Nanobody swaps against a GreA/GreB domain protein

The target was a protein from Candidatus Collierbacteria containing a transcription elongation factor GreA/GreB C-terminal domain. Its site combined hydrophobic strands, a glycine-rich loop and the start of a helix.

Target sequence: MISIENIINQEIESINKAIDNAKKQRDEAATPMESQHDQTRQHADQLVQALQKNKAELLAIKINVNHQTKSVDYATIGSFVETENVDSKQRNNFLIVPEGLGGKKIDDIILLGEHAPLAKIISGQKTGYLYAINDTKYVIKKINHPLTPFACKNTSKRHKFPKQR

Starting nanobody: DVQLQESGGGSVQAGGSLTLSCTASGLDEWGNAMGWYRQAPGKERELIATISTSGKTKYKDSVQGRFIITRDNTGDNTKSTVTLQMNRLKPEDTAVYYCNTESLVSEYSTWGQGTRVTVSS

Structure prediction before any mutation:
Amino acid sequence: MISIENIINQEIESINKAIDNAKKQRDEAATPMESQHDQTRQHADQLVQALQKNKAELLAIKINVNHQTKSVDYATIGSFVETENVDSKQRNNFLIVPEGLGGKKIDDIILLGEHAPLAKIISGQKTGYLYAINDTKYVIKKINHPLTPFACKNTSKRHKFPKQR
Amino acid sequence: DVQLQESGGGSVQAGGSLTLSCTASGLDEWGNAMGWYRQAPGKERELIATISTSGKTKYKDSVQGRFIITRDNTGDNTKSTVTLQMNRLKPEDTAVYYCNTESLVSEYSTWGQGTRVTVSS
Repeated sequence: MISIENIINQEIESINKAIDNAKKQRDEAATPMESQHDQTRQHADQLVQALQKNKAELLAIKINVNHQTKSVDYATIGSFVETENVDSKQRNNFLIVPEGLGGKKIDDIILLGEHAPLAKIISGQKTGYLYAINDTKYVIKKINHPLTPFACKNTSKRHKFPKQR
Repeated sequence: DVQLQESGGGSVQAGGSLTLSCTASGLDEWGNAMGWYRQAPGKERELIATISTSGKTKYKDSVQGRFIITRDNTGDNTKSTVTLQMNRLKPEDTAVYYCNTESLVSEYSTWGQGTRVTVSS
């Protein structure tokens, strides 16, 4: 089982390092007596704020990935998608992530931004979908939602009224 | 990180030829489309040629037949050299030429620094 939480945690750690570096730049710019310290400090502080916002968005995505995967059988945000080149049989593994977080590879899993070109082709599609990129044909071999919410088995039906139209 | 290094710009007389080169590293191993854009003074940047990882090309009508884009990838596609052979150059081809990559897996693209081409009449 590929651990999406580990992948997201690695991205959070990368953002934490960037926050630490930006804070160091801000603190170094706080020394007195140079004519551009105010602009440099403000720029570094703005970078810290932007990175903290990105971290919060990534944490929120982590929660959403944990809650969404059970109810669908198509590729969407939070899906693990395995594709195969029809001719070479080479396979690639993707995790569909929110916009701006794609383009990195972690543990042989490629982070696929939800609005990236490949995501536009495969989102909403199911296992067995055939597509082409530049005359090369691919097929979706597998779609997983690896953080399916755990629920108590066989308890949800015992005492519910059926819902009617 | 994707890095692009452009070269080959310069001045040439109308009717002449120039070859632009773009070396790229840090590309997606599953493929990046690459292309050349240009920006003439006072105009917006325009796409003139693209090439896929597999070598499929497209050209803007104004350069079709005169410009040839080619691409040489490493075996895993993380490094690439893209070449733009520009023939029968015209003064209206004068511009800053930019190499660009577009990832299949990210919403953002990367641009080179630009190389200036001047075609004198």

All structures and outcomes here were computed, and no affinity was measured. Each mutant was compared with the reference, the best design up to that point. Numbering is sequential along each chain. Swapped residues belong to the nanobody, and the partners they touch belong to the target.

The first swap, Y108G, removed a CDR3 tyrosine that lay against the target's Gly100. Its predicted consequence was preserved binding. Gly108 made no lasting contact, while the nanobody's Ser106 settled against Gly102. The ring seemed dispensable here, but with no gain the reference stayed.

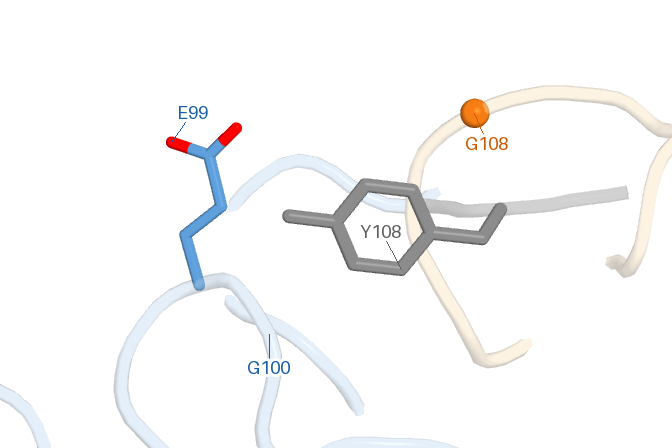
Y108G near target Glu99 and Gly100, with the old side chain gray, the new one orange and target residues blue. These views use one predicted model apiece and draw its polar contacts as dashes; the discussion ignores those that don't recur across predictions.

W30Y/S52G/L104I changed Trp30 in CDR1, which touched Ile110; Ser52 in CDR2, which touched Asn134; and Leu104 in CDR3, which met Ile133 and formed a backbone hydrogen bond with Leu118. Affinity was expected to stay put. Tyr30 lay against Asn92, Gly52 lost contact, and Ile104 kept leucine's partners. The nanobody's Ser54 gained a hydrogen bond to Asp135, so losses and gains may have balanced.

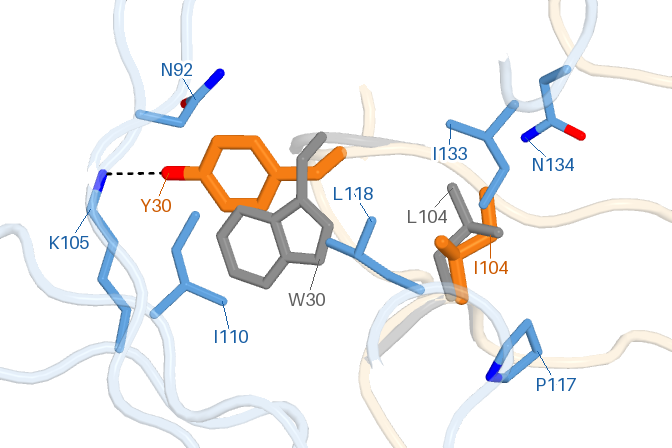
W30Y and L104I with target Asn92, Ile110, Leu118 and Ile133.

S106H replaced a CDR3 serine that grazed Gly102, Gly103, Ala116 and Pro117. This mutant had far lower predicted affinity than the reference. No reliable bound arrangement emerged, perhaps because an imidazole ring could not fit so close to the target's backbone.

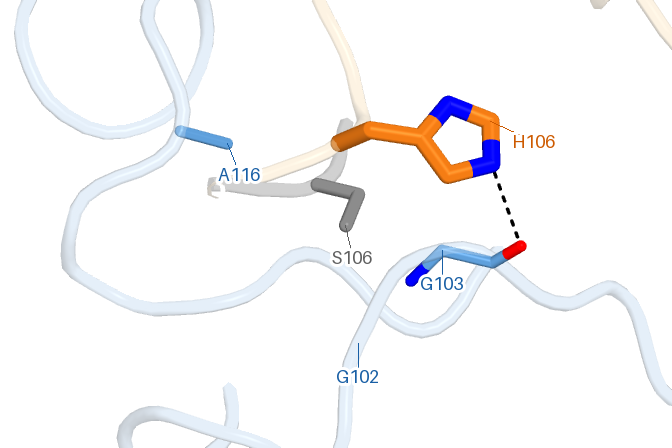
S106H beside target Gly102, Gly103 and Ala116.

E107D shortened a CDR3 glutamate that rested against Glu99, Gly113, His115 and Ala116 and hydrogen-bonded to the backbone of Gly100, Glu114 and His115. The models suggested this would compromise binding. Asp107 still bonded to Gly100 and His115 and added a bond to Ala116, but lost Gly113 and Glu114. With the charge unchanged, glutamate's extra reach probably mattered.

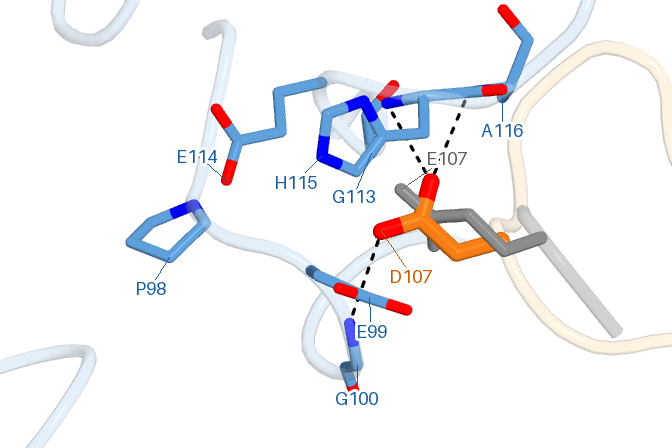
E107D among target Glu99, Gly100 and Gly113 through Ala116.

S106T added a methyl group to the serine skimming Gly102 and its neighbours. The computed result was essentially unchanged binding. Thr106 sat against Gly102, suggesting room for a small addition but little reward.

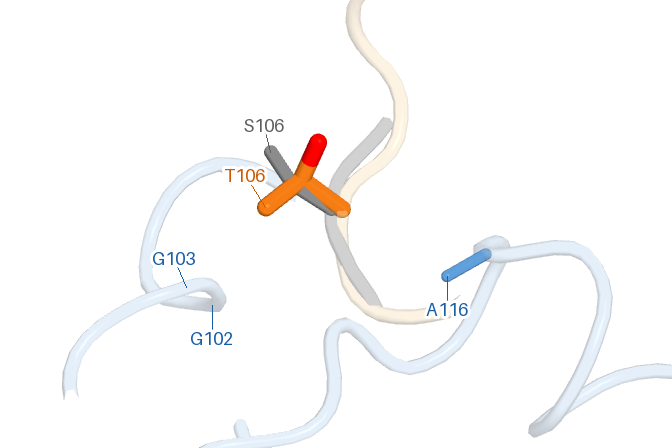
S106T beside target Gly102, Gly103 and Ala116.

S106F/E107D/Y108S altered that serine, the backbone-bonding glutamate and the tyrosine on Gly100. Affinity was predicted to drop sharply, and the complex could not be modelled with confidence. Aspartate had already been costly alone, and phenylalanine may have crowded the site like histidine, but their shares could not be separated.

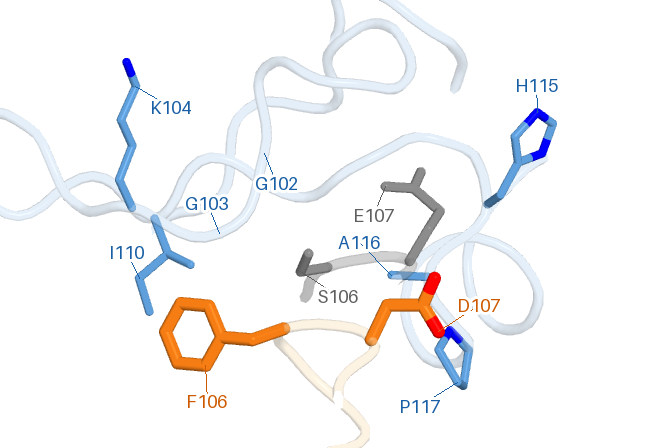
E107D and S106F near target Gly102, Gly103, His115 and Ala116.

D28I/S52K/V105I changed Asp28 in CDR1, which brushed Gly103; Ser52, on Asn134; and Val105 in CDR3, which touched Phe94, Ile110 and Leu112 and bonded backbone to backbone with Gly113. Predicted affinity was far higher, and all three swaps entered the reference. Ile105 kept Ile110, Leu112 and the Gly113 bond, left Phe94, and added packing and a backbone bond with Gly103. Ile28 and Lys52 held no steady contact. Elsewhere in the nanobody, Leu27 met Lys104 and Lys105, Tyr108 hydrogen-bonded to Glu99, and Glu29 lost its salt bridge to Lys105. Better seating of the loops was plausible, though no single swap could be credited.

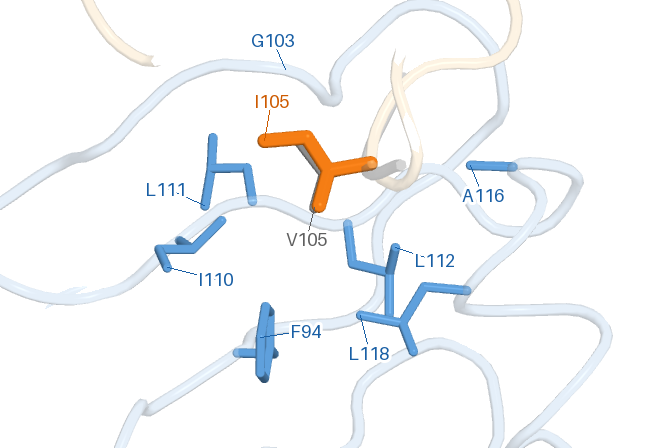
V105I with target Phe94, Gly103, Ile110 and Leu112.

G31A/S103T/L104I involved Gly31 in CDR1, with no steady partner; Ser103 in CDR3, grazing Pro117; and Leu104, on Ile133 and Leu118. Modelled binding was about the same. Ala31 and Thr103 added nothing, while Ile104 kept its backbone bond and spread across Pro117, Leu118 and Ile133. The nanobody's Trp30 lost Leu118 and Tyr138, possibly cancelling that gain.

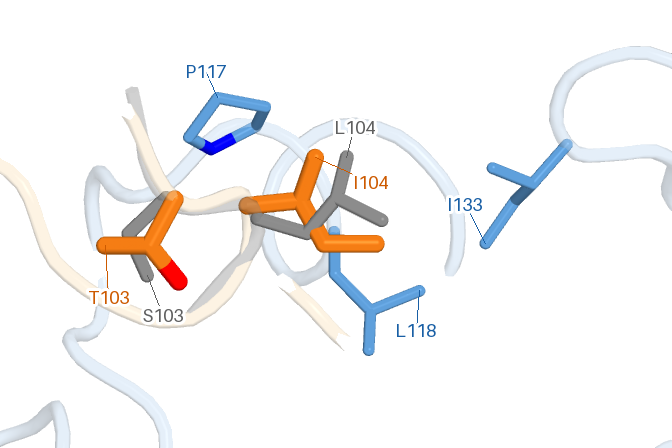
L104I and S103T near target Pro117, Leu118 and Ile133.

E29P replaced a CDR1 glutamate that now only brushed Asn92. The predicted consequence was weakened binding. Pro29 had no lasting partner, although the nanobody's Leu104 gained Pro117. The contacts did not explain the decline; proline may have constrained the loop unfavorably.

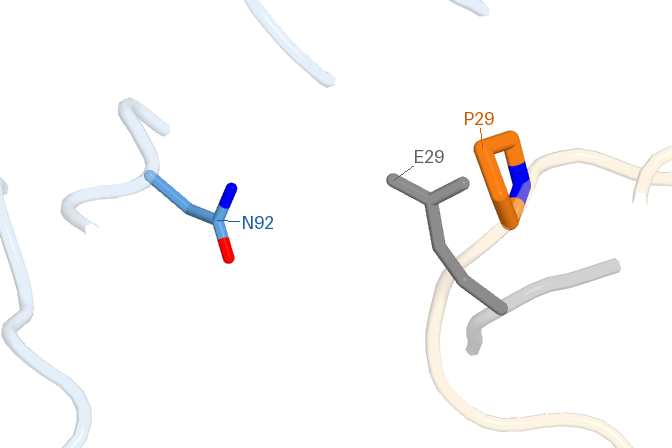
E29P near target Asn92.

T53P/S103G/I105F changed Thr53 in CDR2, hydrogen-bonded to Asn134; Ser103, grazing Pro117; and Ile105, against Gly103, Ile110 and Leu112. Affinity was expected to fall steeply. Pro53 lost the hydrogen bond, though the nanobody's Gly31 and Lys52 found Asn134, and Lys52 formed a salt bridge with Asp135. Gly103 of the nanobody still grazed Pro117. Phe105 kept the backbone bonds and reached Phe94 and Leu118, while Trp30 lost Asn92, Ile110 and Leu118. The new ring may have displaced the tryptophan.

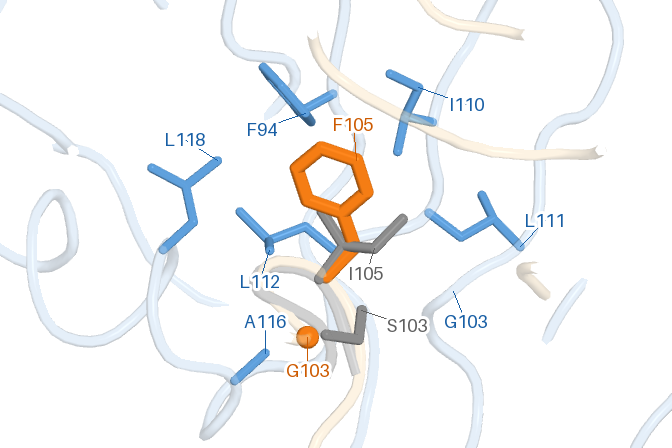
I105F and S103G with target Phe94, Ile110, Leu112 and Leu118.

N32Q/S103N/E107W altered Asn32 in CDR1 and Ser103, in slight contact with Asn134 and Pro117 respectively, along with the backbone-bonding Glu107. Computed affinity was far below the reference, and no dependable placement was found. Trading the carboxylate for a bulky indole was a likely cause, though it was not tested alone.

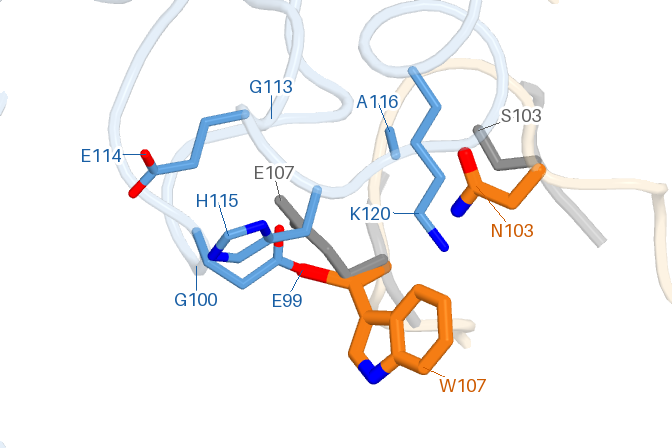
E107W and S103N near target Glu99, Gly100, Glu114 and His115.

L104F replaced the leucine that touched Ile133 and bonded to Leu118. The models indicated improved binding, and this mutant became the reference. Phe104 retained both interactions and added Pro117, while the nanobody's Gly31 gained a backbone hydrogen bond to Asn134. The broad ring probably covered the nonpolar proline and isoleucine more fully.

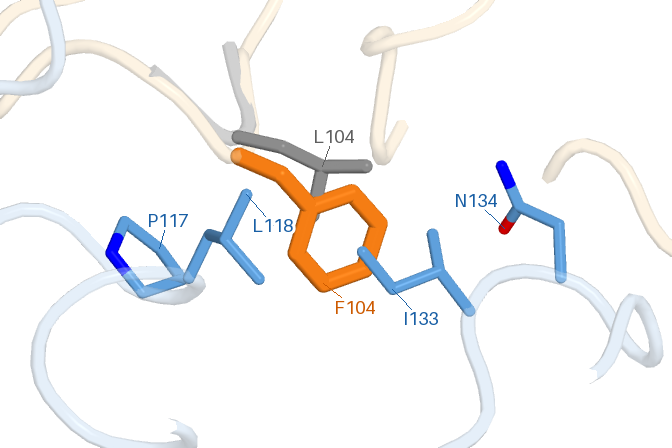
L104F with target Pro117, Leu118, Ile133 and Asn134.

N32T/F104Q/I105Y changed Asn32, now without a steady partner; Phe104, on Pro117 and Ile133; and Ile105, on Gly103, Ile110 and Leu112. The predicted result was much weaker binding. The backbone bonds survived and Thr32 grazed Asn134, but Gln104 lost Pro117. Tyr105 reached Phe94 and Leu118 as the nanobody's Trp30 lost Asn92, Phe94 and Ile110, again suggesting competition between rings.

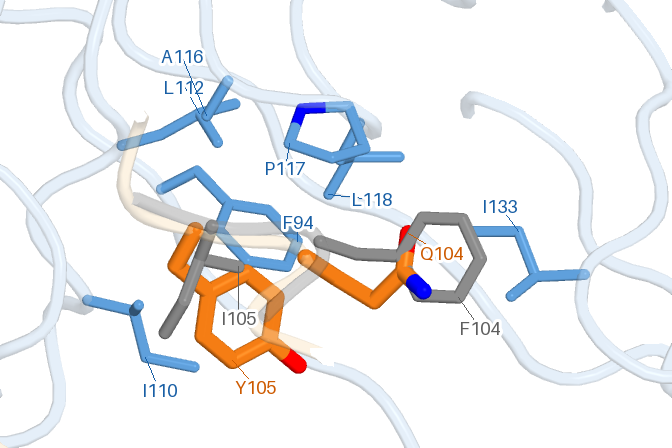
I105Y and F104Q with target Phe94, Ile110, Pro117 and Ile133.

E29F replaced the glutamate that, in this reference, skimmed Asn134. Affinity was predicted to decrease greatly. Phe29 took up Ile110, which the nanobody's Trp30 lost, and Lys52 replaced Thr53 against Asn134. As with proline, the swap may have disturbed CDR1, here at the tryptophan's expense.

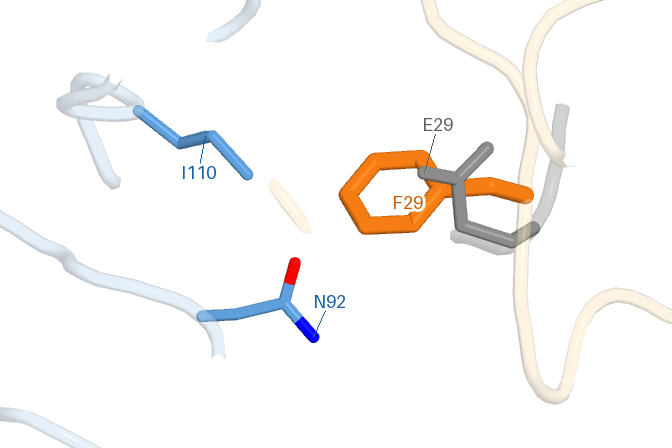
E29F near target Asn92 and Ile110.

L27I/F104K/I105L changed Leu27 in CDR1, lying against the target's Lys104 and Lys105; Phe104, on Pro117 and Ile133; and Ile105, on Gly103, Ile110 and Leu112. Predicted affinity was far lower, with no trustworthy bound model. A charged lysine on a nonpolar patch could account for this, but either reshaped aliphatic side chain might have contributed.

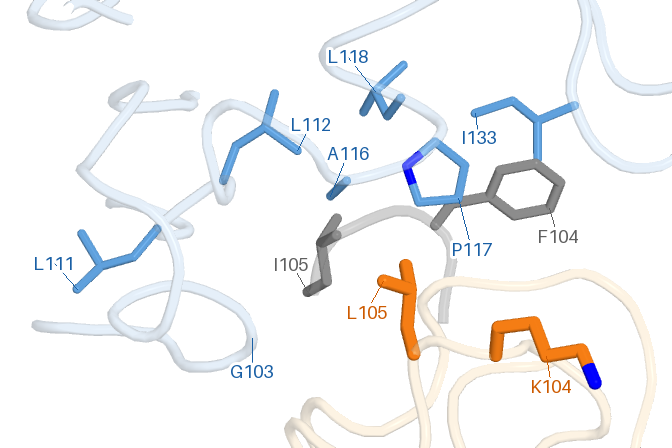
I105L and F104K, overlaid on the reference pose, with target Leu112, Pro117, Leu118 and Ile133.

L27T put a smaller, polar residue in place of the leucine against the two target lysines. The models suggested badly compromised binding. Thr27 only grazed Lys105, and the nanobody's Thr53 lost Asn134. Leucine had probably been covering the hydrocarbon stems of the lysines, which threonine could scarcely reach.

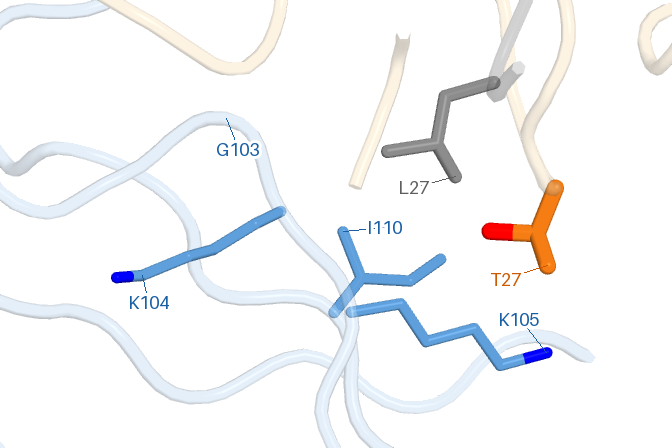
L27T beside target Gly103, Lys104, Lys105 and Ile110.

L27R gave that same lysine-facing position a long, positive side chain. The computed consequence was greatly weakened binding. Arg27 left the lysines and only brushed Gln90, while the nanobody's Gly31 and Thr53 lost Asn134 and Tyr108 lost packing against Glu99. Charge repulsion probably compounded the loss of nonpolar contact.

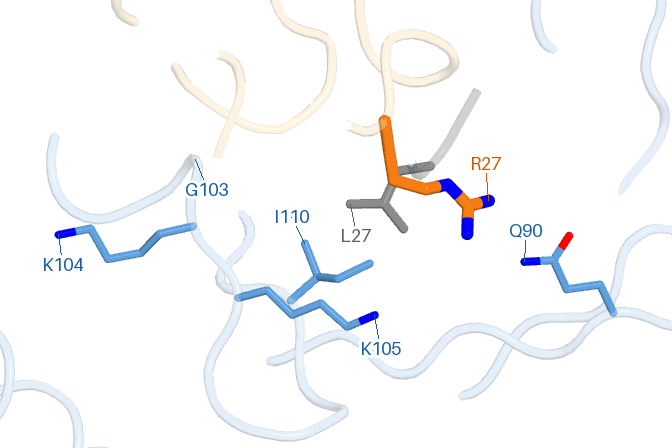
L27R with target Gln90, Lys104 and Lys105.

The best design overall carried D28I/S52K/L104F/V105I. Its modelled interface was confident, and its predicted binding was far better than at the start.

Final nanobody: DVQLQESGGGSVQAGGSLTLSCTASGLIEWGNAMGWYRQAPGKERELIATIKTSGKTKYKDSVQGRFIITRDNTGDNTKSTVTLQMNRLKPEDTAVYYCNTESFISEYSTWGQGTRVTVSS

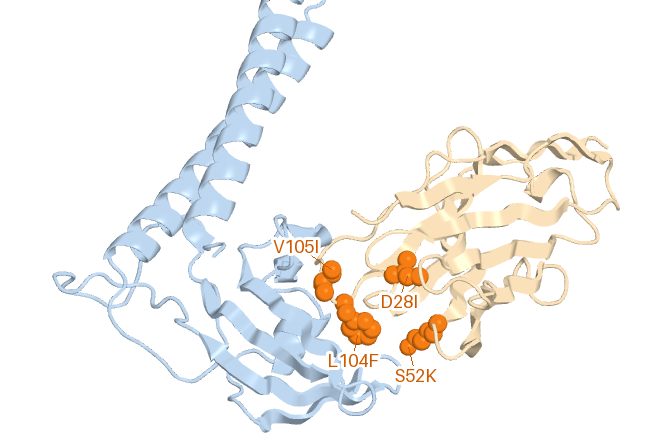
The final complex, with the target pale blue, the nanobody pale orange and side chains that differ from the start as orange spheres.

For this target, the predictions favored a CDR3 anchored to backbone: Phe104 bonding to Leu118 while covering Pro117 and Ile133, Ile105 bonding to Gly103 and Gly113 beside Ile110 and Leu112, and Glu107 reaching Gly100, Glu114 and His115. In CDR1, they favored nonpolar Leu27 against the target's lysines and room for Trp30 across Phe94, Ile110, Leu118 and Tyr138.

The models disfavored polar or positive residues at nanobody position 27, proline or phenylalanine at 29, bulk at 106 and a shorter acid at 107. Rings at 105 and polar or charged residues at 104 also looked unfavorable, though they appeared only in combination with other swaps.